# Design review: a nanobody against a DUF4258 protein

The target was a DUF4258 domain-containing protein from Planctomycetota, possibly a single domain of it.

Target sequence: MPWYEFVWNDEIVNHLAEHGVTQDEFEDVLTNGDPDMAAQSRSSDRLIQFGETAEGRRLACVYEMIDDITVLPTTAYDID

Starting nanobody: EVQLVESGGGLVQAGGSLRLSCVASGITIENNALAWYRQPPGNERDWVATILKDLIMYADSVKGRFTVSRDNAKNTLYLQMNSLEPEDTATYYCWDWNRRIWGQGTLVTVSS

Computed backbone of the complex, before any changes:
């Protein structure tokens, strides 16, 4: 399992809440998600991890990597 | 059952354009997370592009040349490929993240 550090600020938290997604759900998907279920580009500043929360919600979580372990969440979507 | 069928592949000269289609049946793709992948001869499948609601992402190698779009009335995902290069030669597949299914693929050959 990768060890991530998440950078949360109020703007990001409020934005996820508009999609009905909590910080815990987002973190679950990134830490427990199947790495084969991701969309990634080396020159893109945005990455997508697909996965399920502990409650069975299927999400697409959009984020940036600031460094090797530091995640900046940007948005998330239900994909059911 | 749920099925994705790609079409539109063929032989094209470098610098040319093609539009690929991926027709979905058994589901409505309007809100689905969809992607294009490609498999060059003798190589692994590579990600090309993803469309999810208003988010569209492209692999670095196709950014600026390829455009993804969706026609909800036809339940069809498109890949417009412009300024094609021989390195774009591959079998192109559509993928539905929601259903985790692949299409059968369509071959694109770009000649110099």
């Amino acid at each position: 399992m990768p060890w991530y550090e998440f950078v949360w600020n109020d703007e990001i938290v409020n934005h996820l809440a508009e999609h009905g997604v909590t910080q815990d759900e987002f973190e679950d998907v990134l830490t427990n998600g199947d790495p084969d279920m991701a969309a990634q580009s080396r020159s893109s500043d945005r990455l997508i991890q697909f996965g399920e929360t502990a409650e069975g919600r299927r999400l697409a979580c959009v984020y940036e990597m600031i460094d090797d372990i530091t995640v900046l969440p940007t948005t998330a979507y239900d994909i059911d | 059952e749920v099925q994705l069928v790609e079409s539109g592949g063929g032989l094209v000269q470098a610098g040319g354009s093609l539009r690929l289609s991926c027709v979905a049946s058994g589901i409505t793709i309007e809100n689905n997370a969809l992607a294009w992948y490609r498999q060059p001869p003798g190589n692994e499948r590579d990600w090309v592009a993803t469309i999810l609601k208003d988010l569209i992402m492209y692999a670095d190698s196709v950014k600026g040349r390829f455009t993804v779009s969706r026609d909800n009335a036809k339940n069809t995902l498109y890949l417009q490929m412009n300024s094609l290069e021989p390195e774009d030669t591959a079998t192109y597949y559509c993928w539905d993240w929601n259903r985790r299914i692949w299409g059968q693929g369509t071959l694109v050959t770009v000649s110099s």

The site combined a hydrophobic strand surface (target I48, F50 and Y77) with loop residues including M37, S41, S43 and I79, and two arginines, R46 and R58. Numbering is sequential along each chain and follows no antibody scheme. All mutations were in the binder, and the residues they are said to contact are the target's.

Binding was never measured: every structure and outcome here was predicted by computation.

## 1. L52→I + R100→Y

In CDR2, L52 rested on Y77; in CDR3, R100 touched M37 near the like-charged R58. With both mutations, the modelled complex seemed more loosely bound than the starting design. No reliable pose emerged to explain why.

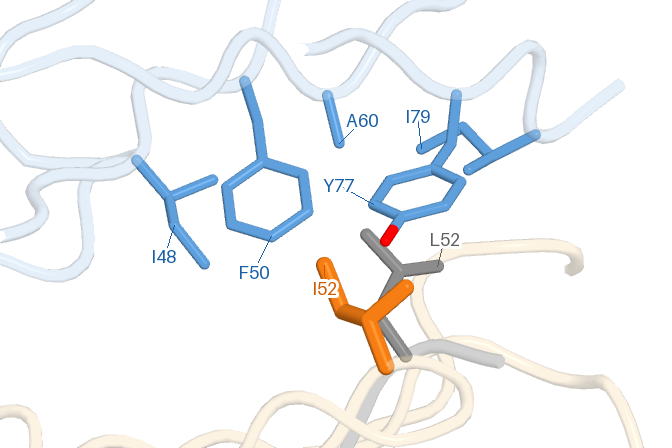
L52→I near target I48, F50 and Y77, with the old side chain gray, the new one orange and target residues blue. Only one of the repeated predictions is pictured each time, with dashes for its possible hydrogen bonds; some don't hold up in repeat predictions, and the text doesn't count them.

## 2. A33→L + L52→A

A33 in CDR1 sat against F50, and L52 against Y77. With these changes, binding was predicted to be much poorer. The binder's placement was uncertain, though crowding at F50 or lost packing at Y77 could have contributed.

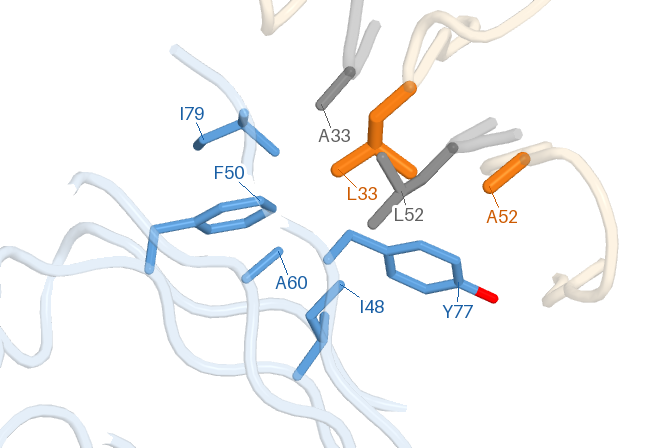
A33→L + L52→A beside target I48, F50 and Y77.

## 3. M57→V + R100→P

M57 in CDR2 lay against R46 and I48, while R100 touched M37. Computed binding came out far weaker than for the parent sequence, without a dependable pose. Valine may have lacked reach, or proline may have constrained CDR3.

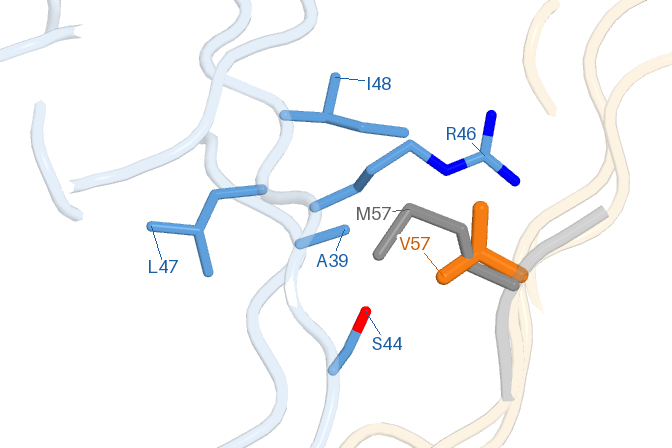
M57→V laid onto the parent's pose, near target A39, R46 and I48.

## 4. W97→R + R99→K

W97 in CDR3 contacted M37, A38 and F50, and its backbone hydrogen-bonded to R58; R99 had no consistent partner. The predicted complex seemed much more loosely bound. Its geometry was unresolved, but placing a charge against hydrophobic residues was a plausible cost.

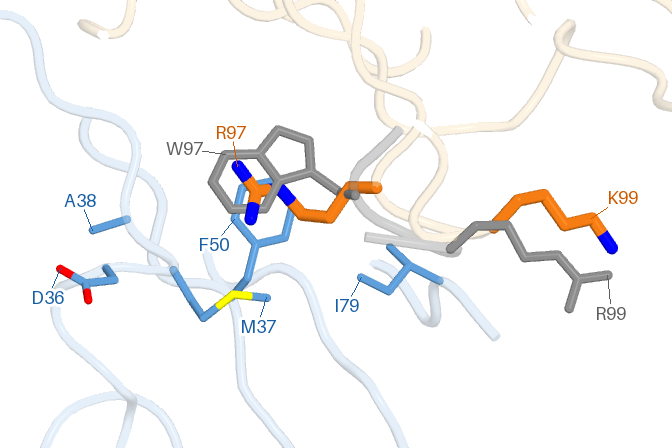
W97→R + R99→K with target M37, A38 and F50.

## 5. L55→W + W97→Y

L55 in CDR2 touched I48, and W97 covered the patch around M37 and F50. With this pair, binding was expected to be poorer. The binder could not be placed reliably, and neither mutation could be singled out.

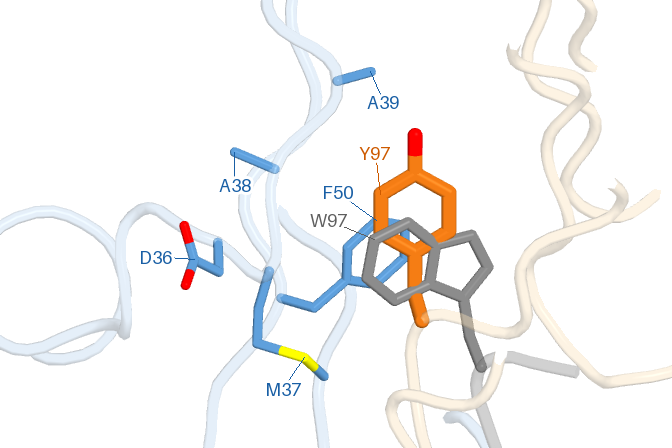
W97→Y beside target M37, A38 and F50.

## 6. K53→F + M57→L

K53 in CDR2 leaned on Y77, and M57 on R46 and I48. Predicted binding came out stronger than for the parent sequence, and both mutations were carried forward. F53 stayed on Y77, while L57 kept methionine's partners and added A39 and L47. Aromatic pairing, a snugger fit from branched leucine, or both may have helped.

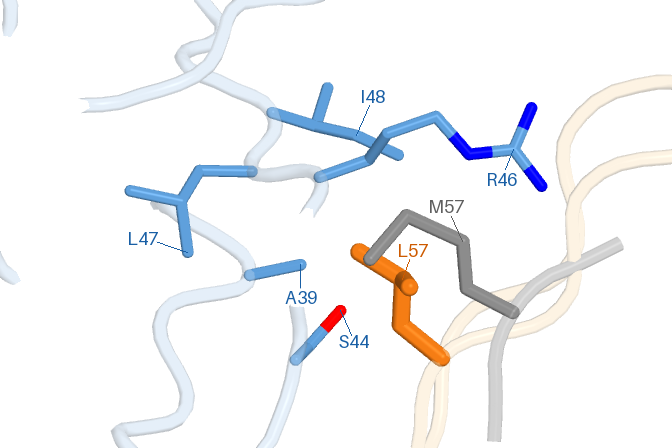
M57→L among target A39, R46, L47 and I48.

## 7. L55→W + R100→D

In the new parent, L55 touched I48 and V62, and R100 lay against R58. With these mutations, the modelled complex seemed far more loosely bound, despite the removal of a like-charge pairing. No trustworthy pose emerged. Tryptophan at 55, shared with mutant 5, may have been too bulky.

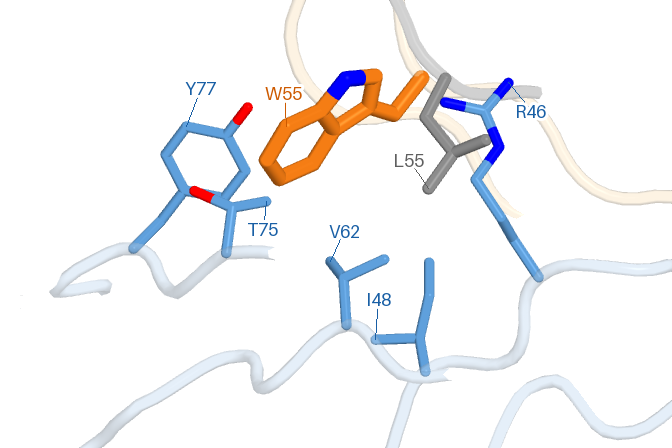
L55→W laid onto the parent's pose, near target R46, I48 and V62.

## 8. L55→Y + N98→I

L55 contacted I48 and V62. N98 in CDR3 touched I79, hydrogen-bonded to that residue's backbone, and bonded through its own backbone to R58. Binding was predicted to be much poorer for this mutant.

Y55 left I48 and lay against R46, V62, T75 and Y77. I98 still touched I79 but made no hydrogen bonds to the target, and binder W97 lost its bond to R58. Either substitution could explain the decline.

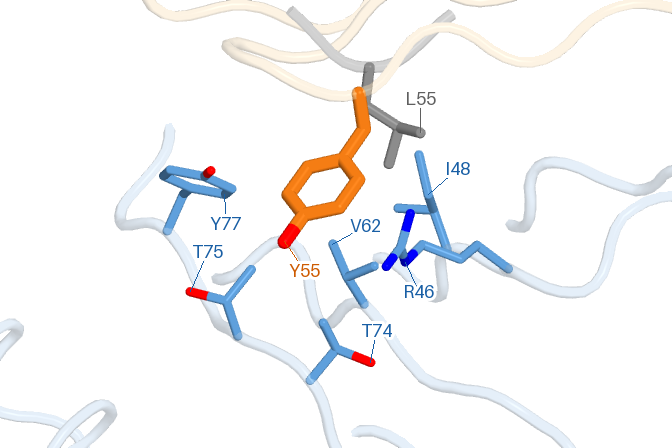
L55→Y among target R46, I48, V62, T75 and Y77.

## 9. E30→G + R100→P

E30 in CDR1 made no lasting contact, while R100 sat against R58. Computed binding came out weaker than for the parent sequence. G30 likewise had no partner, and P100 touched R58 without charge repulsion. The contacts did not explain the loss; altered loop flexibility might.

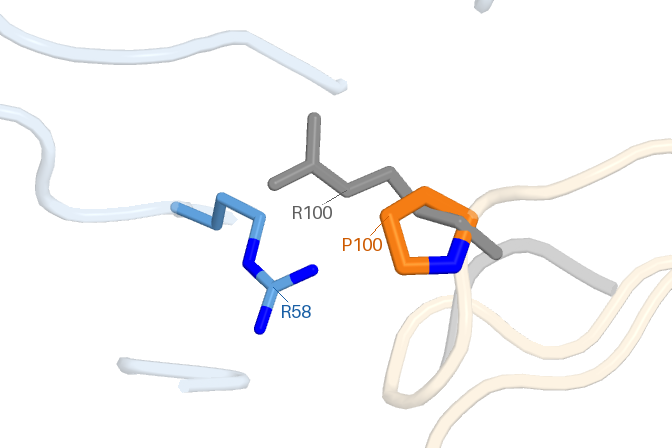
R100→P beside target R58.

## 10. W97→Y + R100→F

W97 contacted M37, F50 and I79, and R100 remained beside R58. With both replaced, the predicted complex seemed more tightly bound, and this mutant became the parent sequence.

Y97 retained M37, F50 and the backbone bond to R58, which F100 only grazed. Binder T50, K63 and W102 gained contacts with A39, S43 and M37, respectively. Relief of repulsion may have helped, although earlier mutants lacking R100 had all fared worse. Tyrosine's acceptance at 97 cast further suspicion on L55→W in mutant 5.

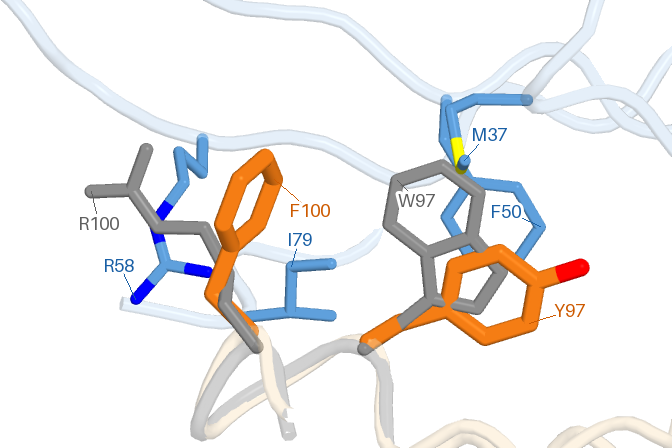
W97→Y + R100→F with target M37, F50, R58 and I79.

## 11. F53→K + L57→E

F53 rested on Y77, and L57 nestled among A39, L47 and I48. With these changes, binding was expected to be much poorer. The pose was uncertain, but burying glutamate in that hydrophobic niche would probably be costly.

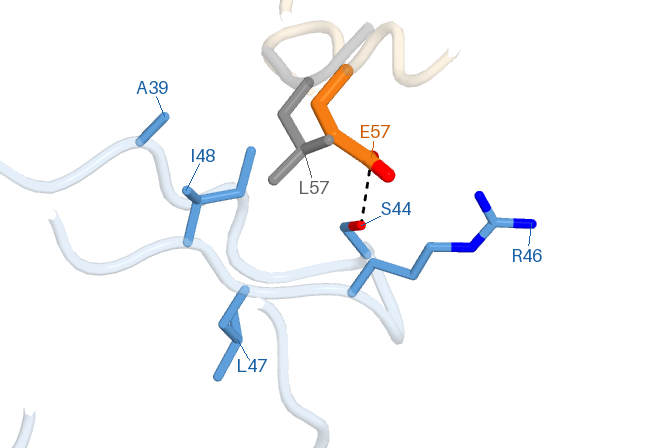
L57→E near target A39, R46, L47 and I48.

## 12. F53→L + L57→E

The same contacts were involved, but position 53, facing Y77, now stayed hydrophobic. Predicted binding came out far weaker than for the parent sequence, again without a settled pose. The shared glutamate was the likeliest cause, though it was never tested alone.

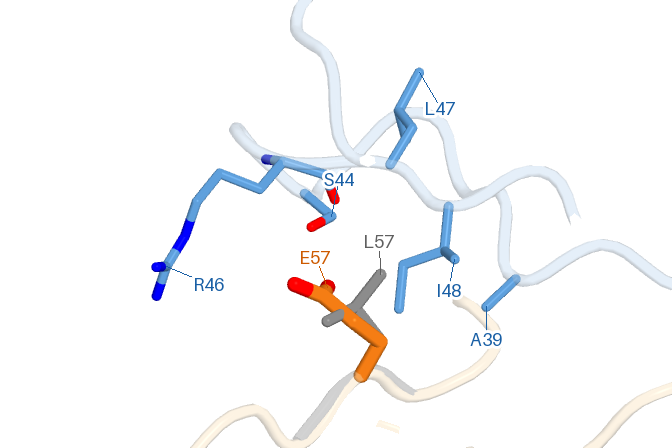
L57→E laid onto the parent's pose, beside target A39, L47 and I48.

## 13. L52→I + Y58→H

L52 touched I48, A60 and Y77, while the backbone of Y58, also in CDR2, hydrogen-bonded to S41. The modelled complex seemed much more loosely bound. The binder adopted a different pose, with I52 off A60 and H58 disengaged. Together with mutant 1, this hinted that leucine's shape mattered at 52.

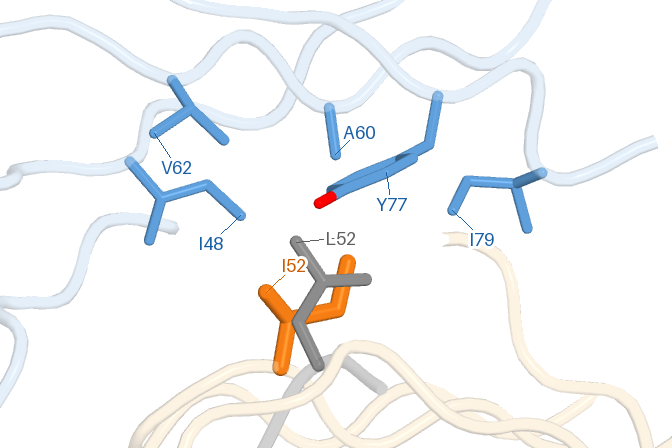
L52→I among target I48, A60 and Y77.

## 14. Y97→L + N98→Y

Y97 covered M37 and F50, and both binder residues made backbone bonds to R58. With this pair, binding was predicted to be far poorer.

The pose shifted, both bonds disappeared, and L97 kept only F50. Y98 reached F50, R58 and I79 and hydrogen-bonded to E52, while binder N31 engaged D80. These gains apparently could not offset the losses, which included contacts from binder Y37 and T50.

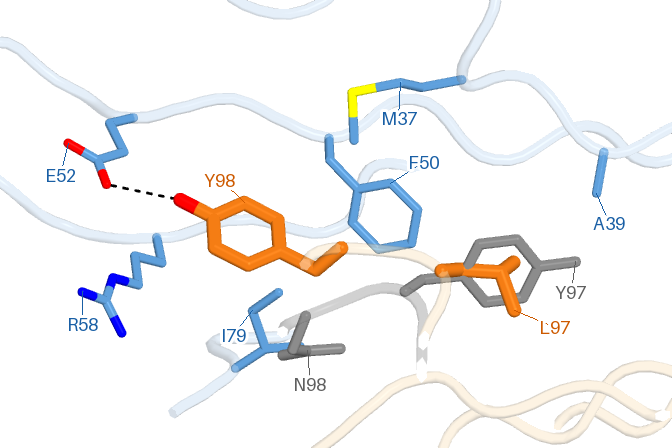
Y97→L + N98→Y near target M37, F50, E52 and R58, with the old binder laid onto the new pose.

## 15. L55→E + Y97→H

L55 lay against R46 and I48, and Y97 against M37 and F50. Computed binding came out much weaker than for the parent sequence. E55 formed a salt bridge with R46 but left I48, and H97 lost M37. The charge pair seemed a poor exchange for hydrophobic packing.

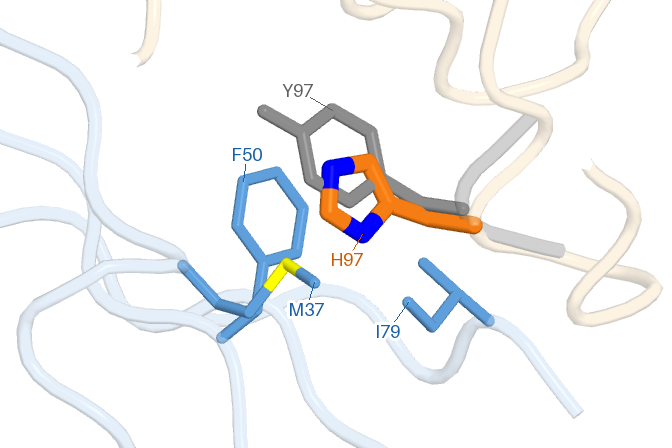
Y97→H beside target M37, F50 and I79.

## 16. N32→L + F53→K

N32 in CDR1 had no stable partner, and F53 touched Y77. With these mutations, the predicted complex seemed more loosely bound. L32 found no partner either, K53 still met Y77, and binder F100 replaced W102 against M37. This suggested that Y77 preferred a ring to lysine, although an indirect effect of L32 remained possible.

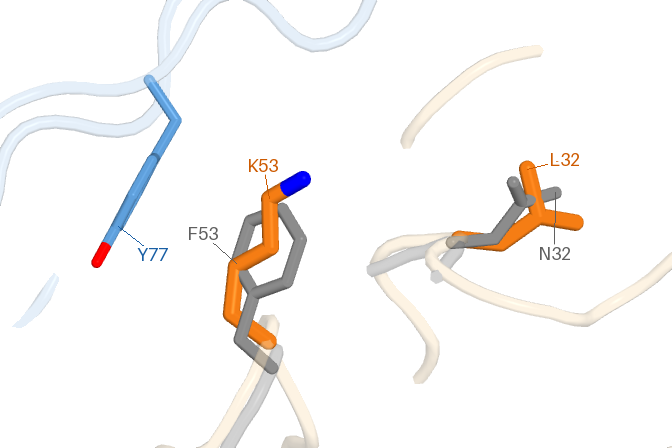
N32→L + F53→K with target Y77.

## 17. W95→F + R99→H

In CDR3, W95 contacted M37 and R99 only brushed R58. With this pair, binding was predicted to be better, and both mutations were kept. F95 and H99 preserved those contacts, binder F100 gained M37, and Y97 lost its backbone bond to R58. The smaller ring may have eased packing around M37, or less positive charge near R58 may have helped.

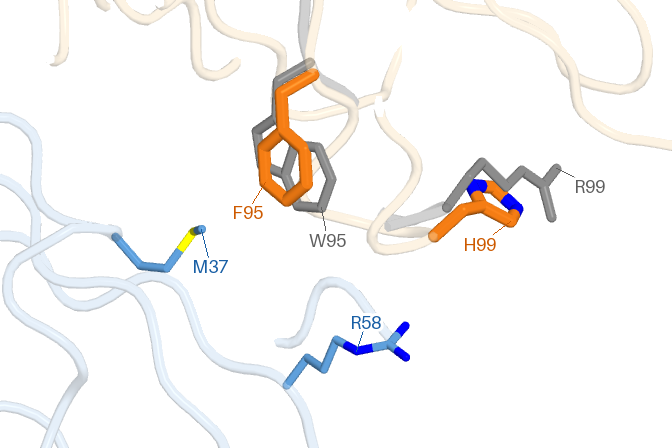
W95→F + R99→H beside target M37 and R58.

## 18. Y58→H + N98→M

Y58 bonded through its backbone to S41, while N98 bonded to R58 and the backbone of I79. Predicted binding came out far weaker than for the parent sequence. H58 scarcely reached S41. M98 kept the R58 bond and still touched I79, but no longer hydrogen-bonded to it. Either lost bond could have mattered.

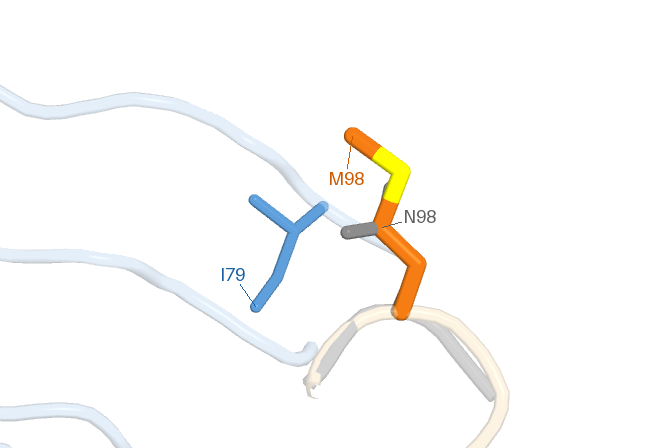
N98→M beside target I79.

## Final design and what the predictions favored

Mutant 17 was the best overall, carrying K53→F + M57→L + W95→F + W97→Y + R99→H + R100→F. Its predicted binding was far better than the starting design's, with a confidently modelled interface.

Final sequence: EVQLVESGGGLVQAGGSLRLSCVASGITIENNALAWYRQPPGNERDWVATILFDLILYADSVKGRFTVSRDNAKNTLYLQMNSLEPEDTATYYCFDYNHFIWGQGTLVTVSS

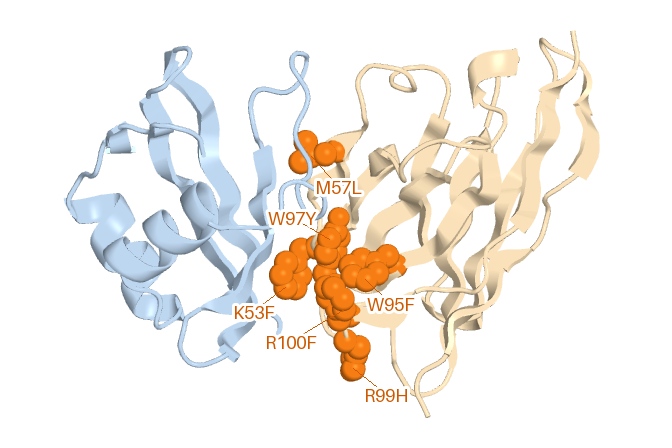
The final complex, with the target pale blue, the binder pale orange and side chains that differ from the start as orange spheres.

Because mutations came in pairs, preferences at single positions remained inferences. The predictions favored a hydrophobic CDR2 over target I48 and Y77, with leucines at binder positions 52, 55 and 57 and phenylalanine at 53. In CDR3, they favored aromatics at 95, 97 and 100 around target M37, accompanied by histidine at 99. Binder Y97 and the small A33 lay against target F50. Hydrogen bonds bordered this core: binder N98 to target R58 and I79, and binder Y58, D60 and K63 to the target's S41–S43 loop.

The predictions disfavored mutants with charges at binder positions 53, 55, 57 or 97, large rings at 55, leucine or histidine at 97, histidine at 58, proline at 100, or replacements for L52 or N98. A new salt bridge or extra contacts did not appear to compensate for disturbing the hydrophobic core and its bordering hydrogen bonds.